# Fitting a helical minibinder to a sugar isomerase domain

The surface this binder covers is mostly helical and rich in leucine, isoleucine and aromatic side chains, with polar and charged residues around its edges. It belongs to the SIS domain of glutamine--fructose-6-phosphate aminotransferase [isomerizing] from Chlamydia caviae. The binder is a 94-residue miniprotein that meets it with its third, fourth and fifth helices.

The target sequence is: ISEKFLNGFSIEDFDEISIVACGSSYHAGFLAKYIIESLVSIPVHVEVASEFRYRQAYIGKKTLAILISQSGETADTLAALKEFRRRQVACVLGICNVEESALATGVDHCLFLEAGIEIGVASTKAFTAQLLLLILLGLKLATLKQT

The starting design is: NEKKLRKKAKKLMKKIKDKELRKAVVELIKETDKDDFRYIVELIEIVAPKNSKELLRIIKFLKVVPKLNKYESPEAVSEHMKKQIKEEEEEESQ

Here is the predicted structure of the unmutated complex.
Amino acid sequence: ISEKFLNGFSIEDFDEISIVACGSSYHAGFLAKYIIESLVSIPVHVEVASEFRYRQAYIGKKTLAILISQSGETADTLAALKEFRRRQVACVLGICNVEESALATGVDHCLFLEAGIEIGVASTKAFTAQLLLLILLGLKLATLKQT
Amino acid sequence: NEKKLRKKAKKLMKKIKDKELRKAVVELIKETDKDDFRYIVELIEIVAPKNSKELLRIIKFLKVVPKLNKYESPEAVSEHMKKQIKEEEEEESQ
């Protein structure tokens, strides 16, 4: 994955991580939560994009938001992006497979799956790649948390 | 290029001193689809310098996913893992 943004990145600037996605991407985020929380020692919240949109819960400004959409065009996920921007969260990361998608161009940083040829509908290869990328991100963030 | 990545992985595994961790990493590599192999190489790069017992738990957790991914939907994997996590939490609270 591209790691250039991590050079100035400090996990200590955040008091929570919020993962929002749909379908299989939500499940990848849910599973990754248990590993990431153990690595970075801050709460990780995982929500379905459609539910997140209507929940209207308080979202702190010291939030690292992560939005996952293979296409980068999932309507509910893009709505979550707009909500995170309205709440002025500290950083929004995207995970997708399309560089010029609405998600990829709308986030602060985007990590690309590089999954090669994907057939549109929910794919086990996309799910596995998303899970592995999230865990790798957690490991890299934990490495930056030197004391 | 799979051949180049396998060479890099082999070199990195020599840095893993913990025998149990090294064995877990080898098994993960055997179970992982070739298209996902590059992520595993990056994981090894992080793990090899640390030789951490906590990283062993993470690697063992990851070994379940490739097997389920081959035979089950992402939803089925998620439900299976939710049950395992819930059962583990109940045991610890007793």
């Amino acid at each position: 994955i591209s790691e250039k943004f991590l050079n100035g990145f400090s996990i200590e600037d955040f008091d929570e991580i919020s993962i929002v996605a749909c379908g299989s991407s939500y499940h990848a985020g849910f599973l990754a939560k248990y590993i990431i929380e153990s690595l970075v020692s801050i709460p990780v919240h995982v929500e379905v994009a459609s539910e997140f949109r209507y929940r209207q819960a308080y979202i702190g400004k010291k939030t690292l938001a992560i939005l996952i959409s293979q296409s980068g065009e999932t309507a509910d996920t893009l709505a979550a992006l707009k909500e995170f921007r309205r709440r002025q969260v500290a950083c929004v990361l995207g995970i997708c497979n399309v560089e010029e998608s609405a998600l990829a161009t709308g986030v602060d940083h985007c990590l690309f799956l590089e999954a090669g040829i994907e057939i549109g509908v929910a794919s086990t290869k996309a799910f596995t790649a998303q899970l592995l990328l999230l865990i790798l991100l957690g490991l890299k963030l934990a490495t930056l948390k030197q004391t | 290029n799979e051949k180049k990545l396998r060479k890099k992985a082999k070199k990195l595994m020599k840095k893993i001193k913990d025998k149990e961790l090294r064995k877990a990493v080898v098994e993960l590599i055997k179970e992982t689809d070739k298209d996902d192999f590059r992520y595993i190489v990056e994981l090894i790069e992080i793990v090899a310098p640390k030789n951490s017992k906590e990283l062993l738990r993470i690697i063992k957790f990851l070994k379940v996913v490739p097997k389920l991914n081959k035979y089950e939907s992402p939803e089925a994997v998620s439900e299976h893992m939710k049950k395992q996590i819930k059962e583990e939490e109940e045991e610890e609270s007793q």

Every structure here is computed, and every gain, loss or tie is an estimate rather than a measurement. Each trial makes one mutation in the working design, meaning the best design so far, and is compared with it.

## 1. Can isoleucine stand in for proline at 74?

P74I is predicted to bind worse. The binder's P74, in helix 5, rests against target S24 and F127. With isoleucine there, the complex has no reliable modelled arrangement, so there are no new contacts to inspect. Proline is compact and restrains the backbone, and either property may matter here. The working design keeps it.

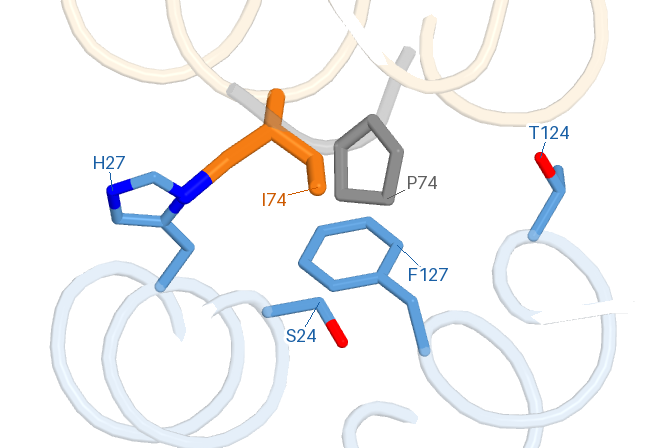
P74I near target S24, H27, T124 and F127, with the old side chain in gray, the new one in orange and target residues in blue. The close-ups each come from a single predicted structure, whose polar contacts are dashed; the text follows the consensus of the predictions, so the two can differ.

## 2. What does a proline do at 42?

Predicted affinity decreases with E42P. In helix 3, the binder's E42 hydrogen-bonds to the backbone of target I1 and lies against L136, though it is also near the like-charged E3. The mutant cannot be placed on the target with confidence. Proline lacks the backbone NH that a helix uses for hydrogen bonding, so a disturbed helix is a plausible cause. E42 stays.

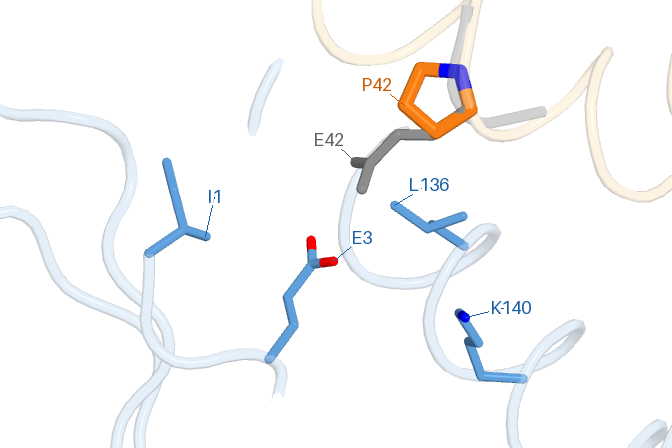
E42P with target I1, E3, L136 and K140.

## 3. How does reversing the charge at 75 play out?

E75K scores below the working design. The binder's E75, in helix 5, only grazes target H27, and the lysine version yields no dependable binding geometry. So faint a contact does not explain the drop. An acidic residue near the start of a helix often stabilizes it, which may be what lysine gives up. The mutation is dropped.

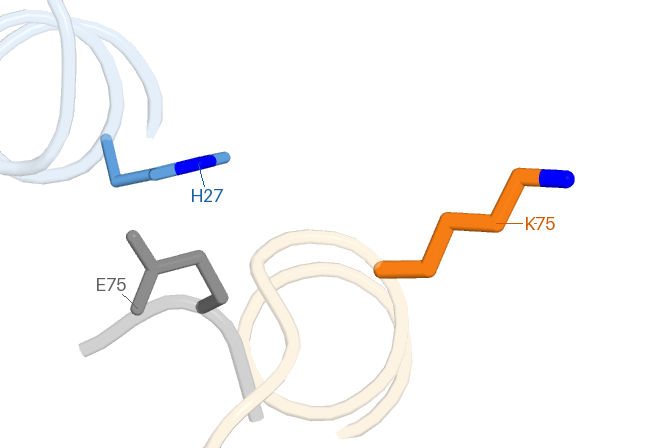
E75K beside target H27, with the variant laid onto the earlier design's pose.

## 4. Does aspartate suit position 82?

K82D is predicted to weaken binding. The binder's K82 lies against target F30 from helix 5, while the mutant's placement is too uncertain to read. Lysine has a long hydrocarbon stem that can cover an aromatic ring. Aspartate is short, holds its charge near the backbone and is a poor helix former, any of which could count against it. Lysine remains.

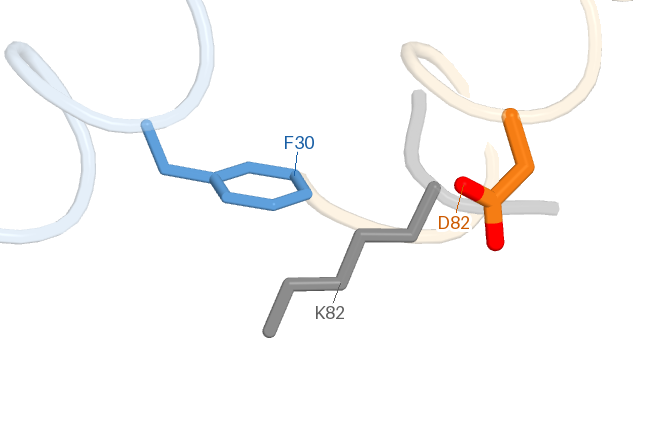
K82D next to target F30, with the variant overlaid on the earlier design's pose.

## 5. What happens when glutamine 84 becomes valine?

Q84V is predicted to bind better. Neither side chain at this helix 5 position keeps a steady contact with the target. The changes appear in helix 4, where the binder's F61 now meets target L131, and its V65 and N69 meet F127. The effect looks indirect, perhaps through how the binder's helices sit against each other. Q84V enters the working design.

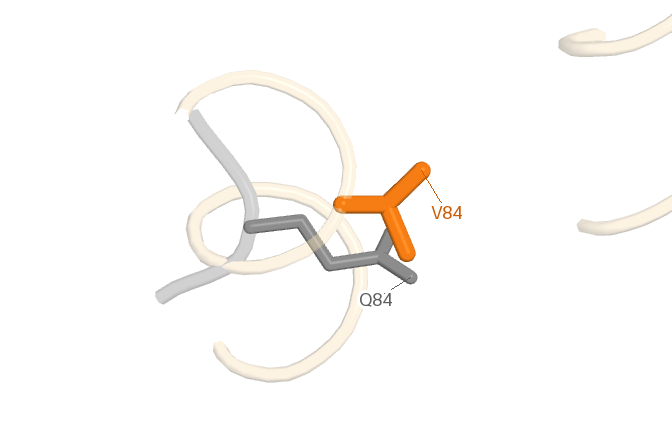
Q84V, with no target residue close enough to be drawn.

## 6. Can asparagine do the job of tyrosine 39?

Y39N is predicted to be harmful. In the working design, the binder's Y39 spreads from helix 3 across target L132, L133 and L136. Asparagine still touches L132 and L136 but no longer reaches L133. A broad ring probably covers this leucine patch better than a small polar amide, so tyrosine stays.

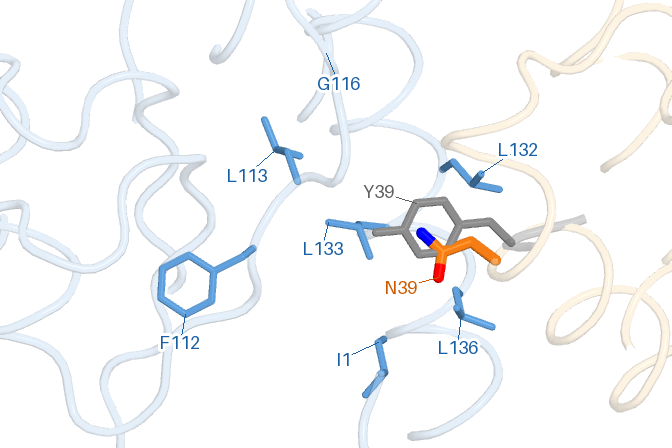
Y39N among target I1, F112, L113, G116, L132, L133 and L136.

## 7. How does lysine compare with glutamate at 54?

Predicted affinity increases with E54K. The binder's E54, in helix 4, hardly brushes target S38, whereas lysine hydrogen-bonds to that residue's backbone. Lysine can donate a hydrogen bond to a backbone carbonyl and a charged glutamate cannot, which likely contributes. Elsewhere, binder D33 gains contact with target K125, and binder L62 with L131. E54K is carried forward alongside Q84V.

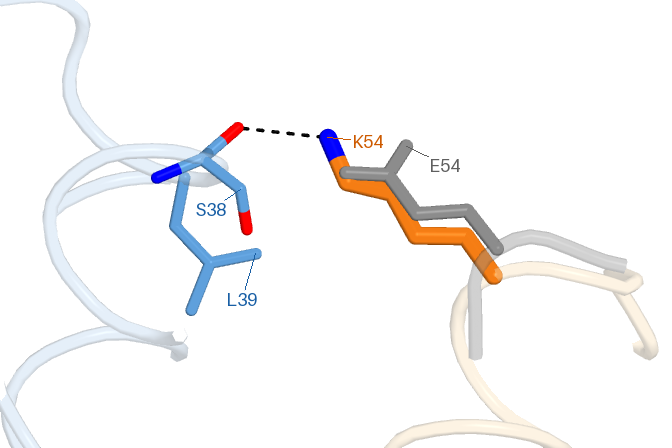
E54K beside target S38 and L39.

## 8. What about valine at 89?

E89V is predicted to bind worse. This position lies late in helix 5, and neither glutamate nor valine touches the target consistently, so the contacts offer no explanation. Valine's weaker preference for helices is one possibility. The working design retains E89.

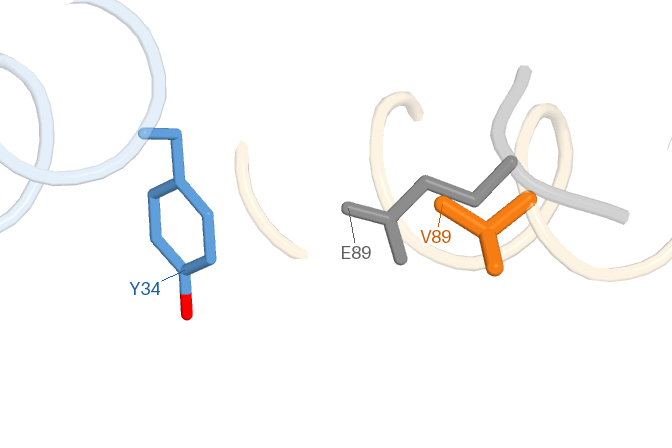
E89V with target Y34.

## 9. Are methionine and isoleucine interchangeable at 81?

M81I scores far below the working design. Both residues sit against target L31 from helix 5, but the wider interface shifts. Binder D36, E42 and I46 pick up contacts with target L132, I1 and K140, respectively, while binder D33, I40 and F61 lose theirs with K125, L132 and L131.

Methionine is slender and flexible, whereas isoleucine branches right beside the backbone. That shape may force the binder to sit differently, even though the local contact survives. M81 is kept.

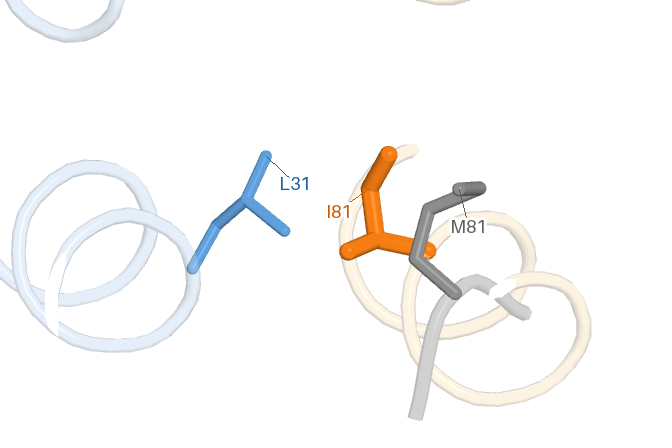
M81I against target L31.

## 10. What follows from replacing proline 66 with glutamine?

P66Q is predicted to strengthen binding. Old and new side chains both touch target T128. Binder D36 gains contact with target L132, and binder E42 with I1. Meanwhile, binder Y39 loses a hydrogen bond to the backbone of target F112, and binder F61 comes away from L131 and I135.

These mixed changes do not clearly account for the gain. Position 66 lies within helix 4, so restoring a backbone NH may let the helix settle more comfortably. P66Q joins Q84V and E54K in the working design.

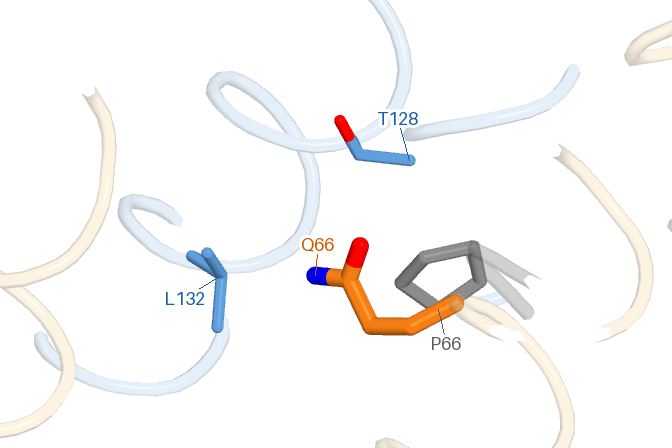
P66Q near target T128 and L132.

## 11. What does trimming glutamate 42 to alanine do?

E42A is predicted to be harmless, with no clear gain either. Alanine keeps the contact with target L136 but gives up both the hydrogen bond and the packing with I1. Binder D36, Y39 and Q66 also lose touch with target A129, L133 and T128, respectively.

The glutamate's link to I1 therefore seems dispensable. Since alanine suits helices, this supports the idea that proline's trouble in trial 2 lay in the backbone. The working design is unchanged.

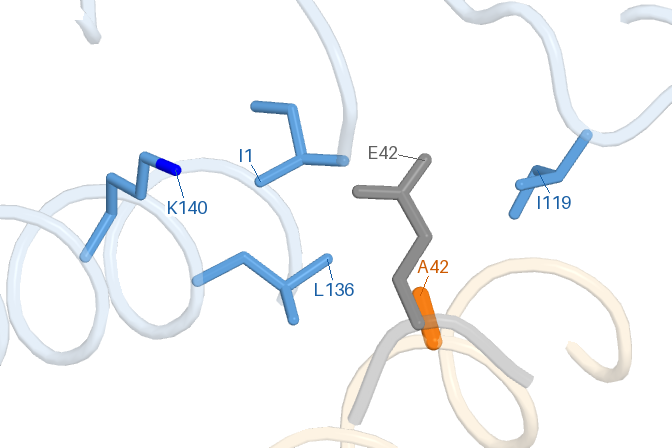
E42A with target I1, I119, L136 and K140.

## 12. How does arginine fare at 74?

Predicted affinity decreases with P74R. Arginine keeps proline's contacts with target S24 and F127 and adds a hydrogen bond to T124. Binder N69 trades its packing against target T128 for a hydrogen bond, while binder Q66 leaves T128 and binder D36 leaves A129.

New hydrogen bonds do not guarantee a better prediction. With both isoleucine and arginine falling short, proline's small, rigid ring appears to suit the start of helix 5, and it stays.

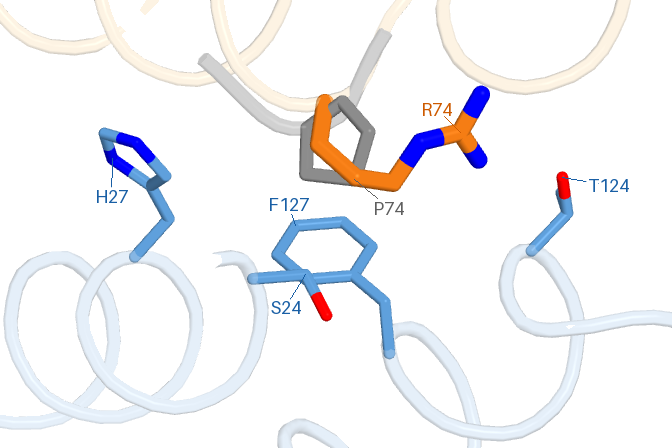
P74R among target S24, H27, T124 and F127.

## 13. Does it matter whether 85 is isoleucine or methionine?

I85M leaves predicted affinity about the same. Either side chain lies against target Y34 from helix 5, although binder R38 loses its packing with target E114 in the mutant. This site seems less particular about hydrophobic shape than position 81, where the reverse swap carries a large predicted cost. I85 remains.

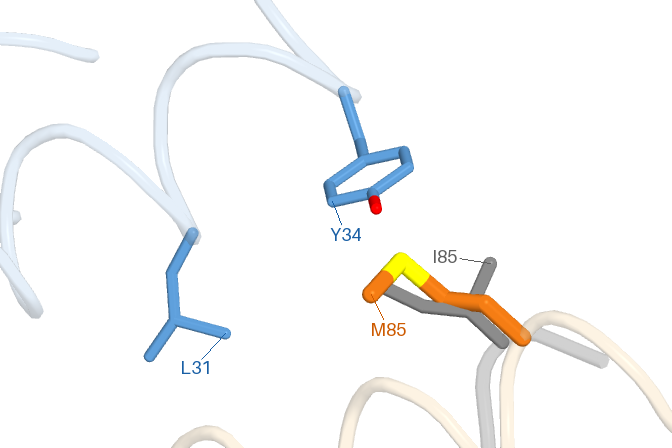
I85M near target L31 and Y34.

## 14. What if leucine 62 turns polar?

L62N scores about level with the working design. From helix 4, the binder's L62 nestles against target L131, L132 and I135, while asparagine only skims L132 and I135. Binder D36 shifts from target A129 to T128, and binder P74 gains T124. Binder Q66 loses T128, and binder N69 loses F127.

Giving up hydrophobic packing would usually cost something, and the contacts do not show why it is tolerated here. Leucine is retained.

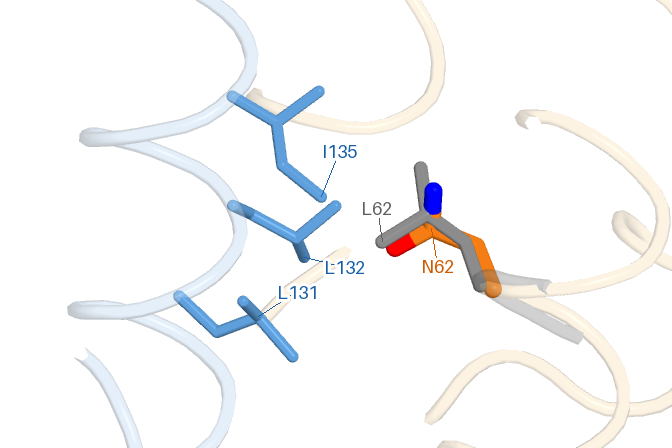
L62N facing target L131, L132 and I135.

## 15. How does isoleucine behave at 82?

K82I is predicted to bind about as well. The binder's lysine touches target F30, and isoleucine extends that contact to L31 and Y34, while binder E42 loses its packing with target I1. Read together with K82D, this suggests that a hydrocarbon surface suits the position and that a positive charge is optional. Broader contact brings no clear benefit, so K82 stays.

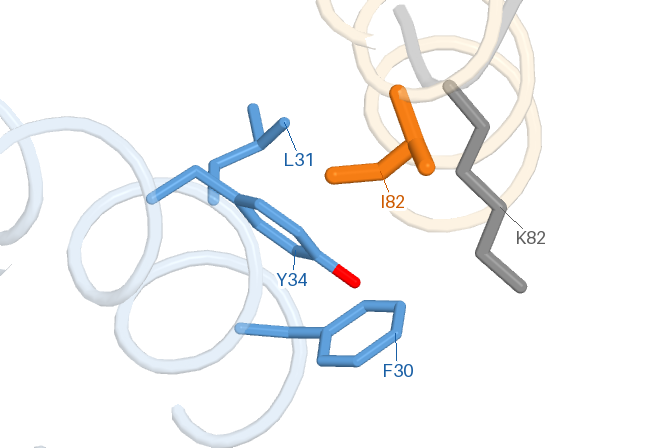
K82I with target F30, L31 and Y34.

## 16. What does leucine do in place of valine 65?

V65L is predicted to weaken binding. Both residues meet target L131 from helix 4. In the mutant, however, binder L62 loses L131, binder L43 moves from target L136 to L139, and binder D36 loses A129. Binder N69 gains a hydrogen bond to target T128. The longer side chain may crowd the site and nudge its neighbors away. Valine is kept.

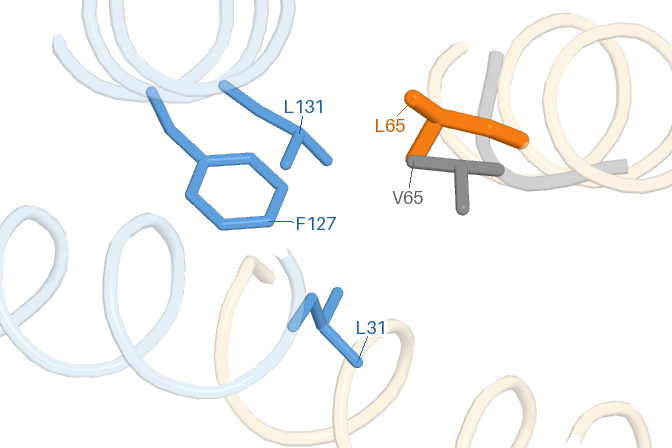
V65L among target L31, F127 and L131.

## What this target wants from a binder

The best design overall is the one from trial 10, carrying E54K, P66Q and Q84V. It is predicted to bind far better than the starting design, and its interface is modelled with confidence.

Its sequence is: NEKKLRKKAKKLMKKIKDKELRKAVVELIKETDKDDFRYIVELIEIVAPKNSKKLLRIIKFLKVVQKLNKYESPEAVSEHMKKVIKEEEEEESQ

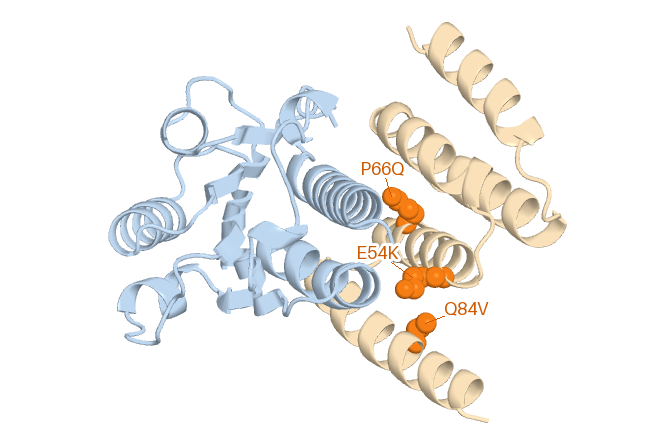
The whole final complex, with the target in pale blue, the binder in pale orange and side chains that differ from the start as orange spheres.

The predictions favor well-fitted hydrophobic side chains over the target's helices. In the binder, that means a broad ring at Y39 over target L132, L133 and L136, a small valine at 65 against L131, proline at 74 against S24 and F127, and a flexible methionine at 81 against L31. Binder I40, L43, I46, I58, F61 and V77 fill out the modelled interface but are untested. Binder positions 82 and 85, facing target F30 and Y34, accept more than one hydrocarbon-rich side chain, while 42 tolerates alanine and 62 tolerates asparagine.

At the rim, the predictions favor lysine at binder position 54, hydrogen-bonded to the backbone of target S38. The model also pairs binder D33 and D35 with target K125, and binder R38 with E114, though no trial mutates them. Glutamine is preferred over proline at 66, and valine over glutamine at 84, possibly through effects on the binder's own structure.

The computed results argue against proline in mid-helix, asparagine at 39, leucine at 65, isoleucine or arginine at 74, aspartate at 82 and, most strongly, isoleucine at 81. They also disfavor E75K and E89V, although these positions have little or no contact with the target. On this surface, side-chain shape and helix compatibility appear to count for more than simply adding contacts.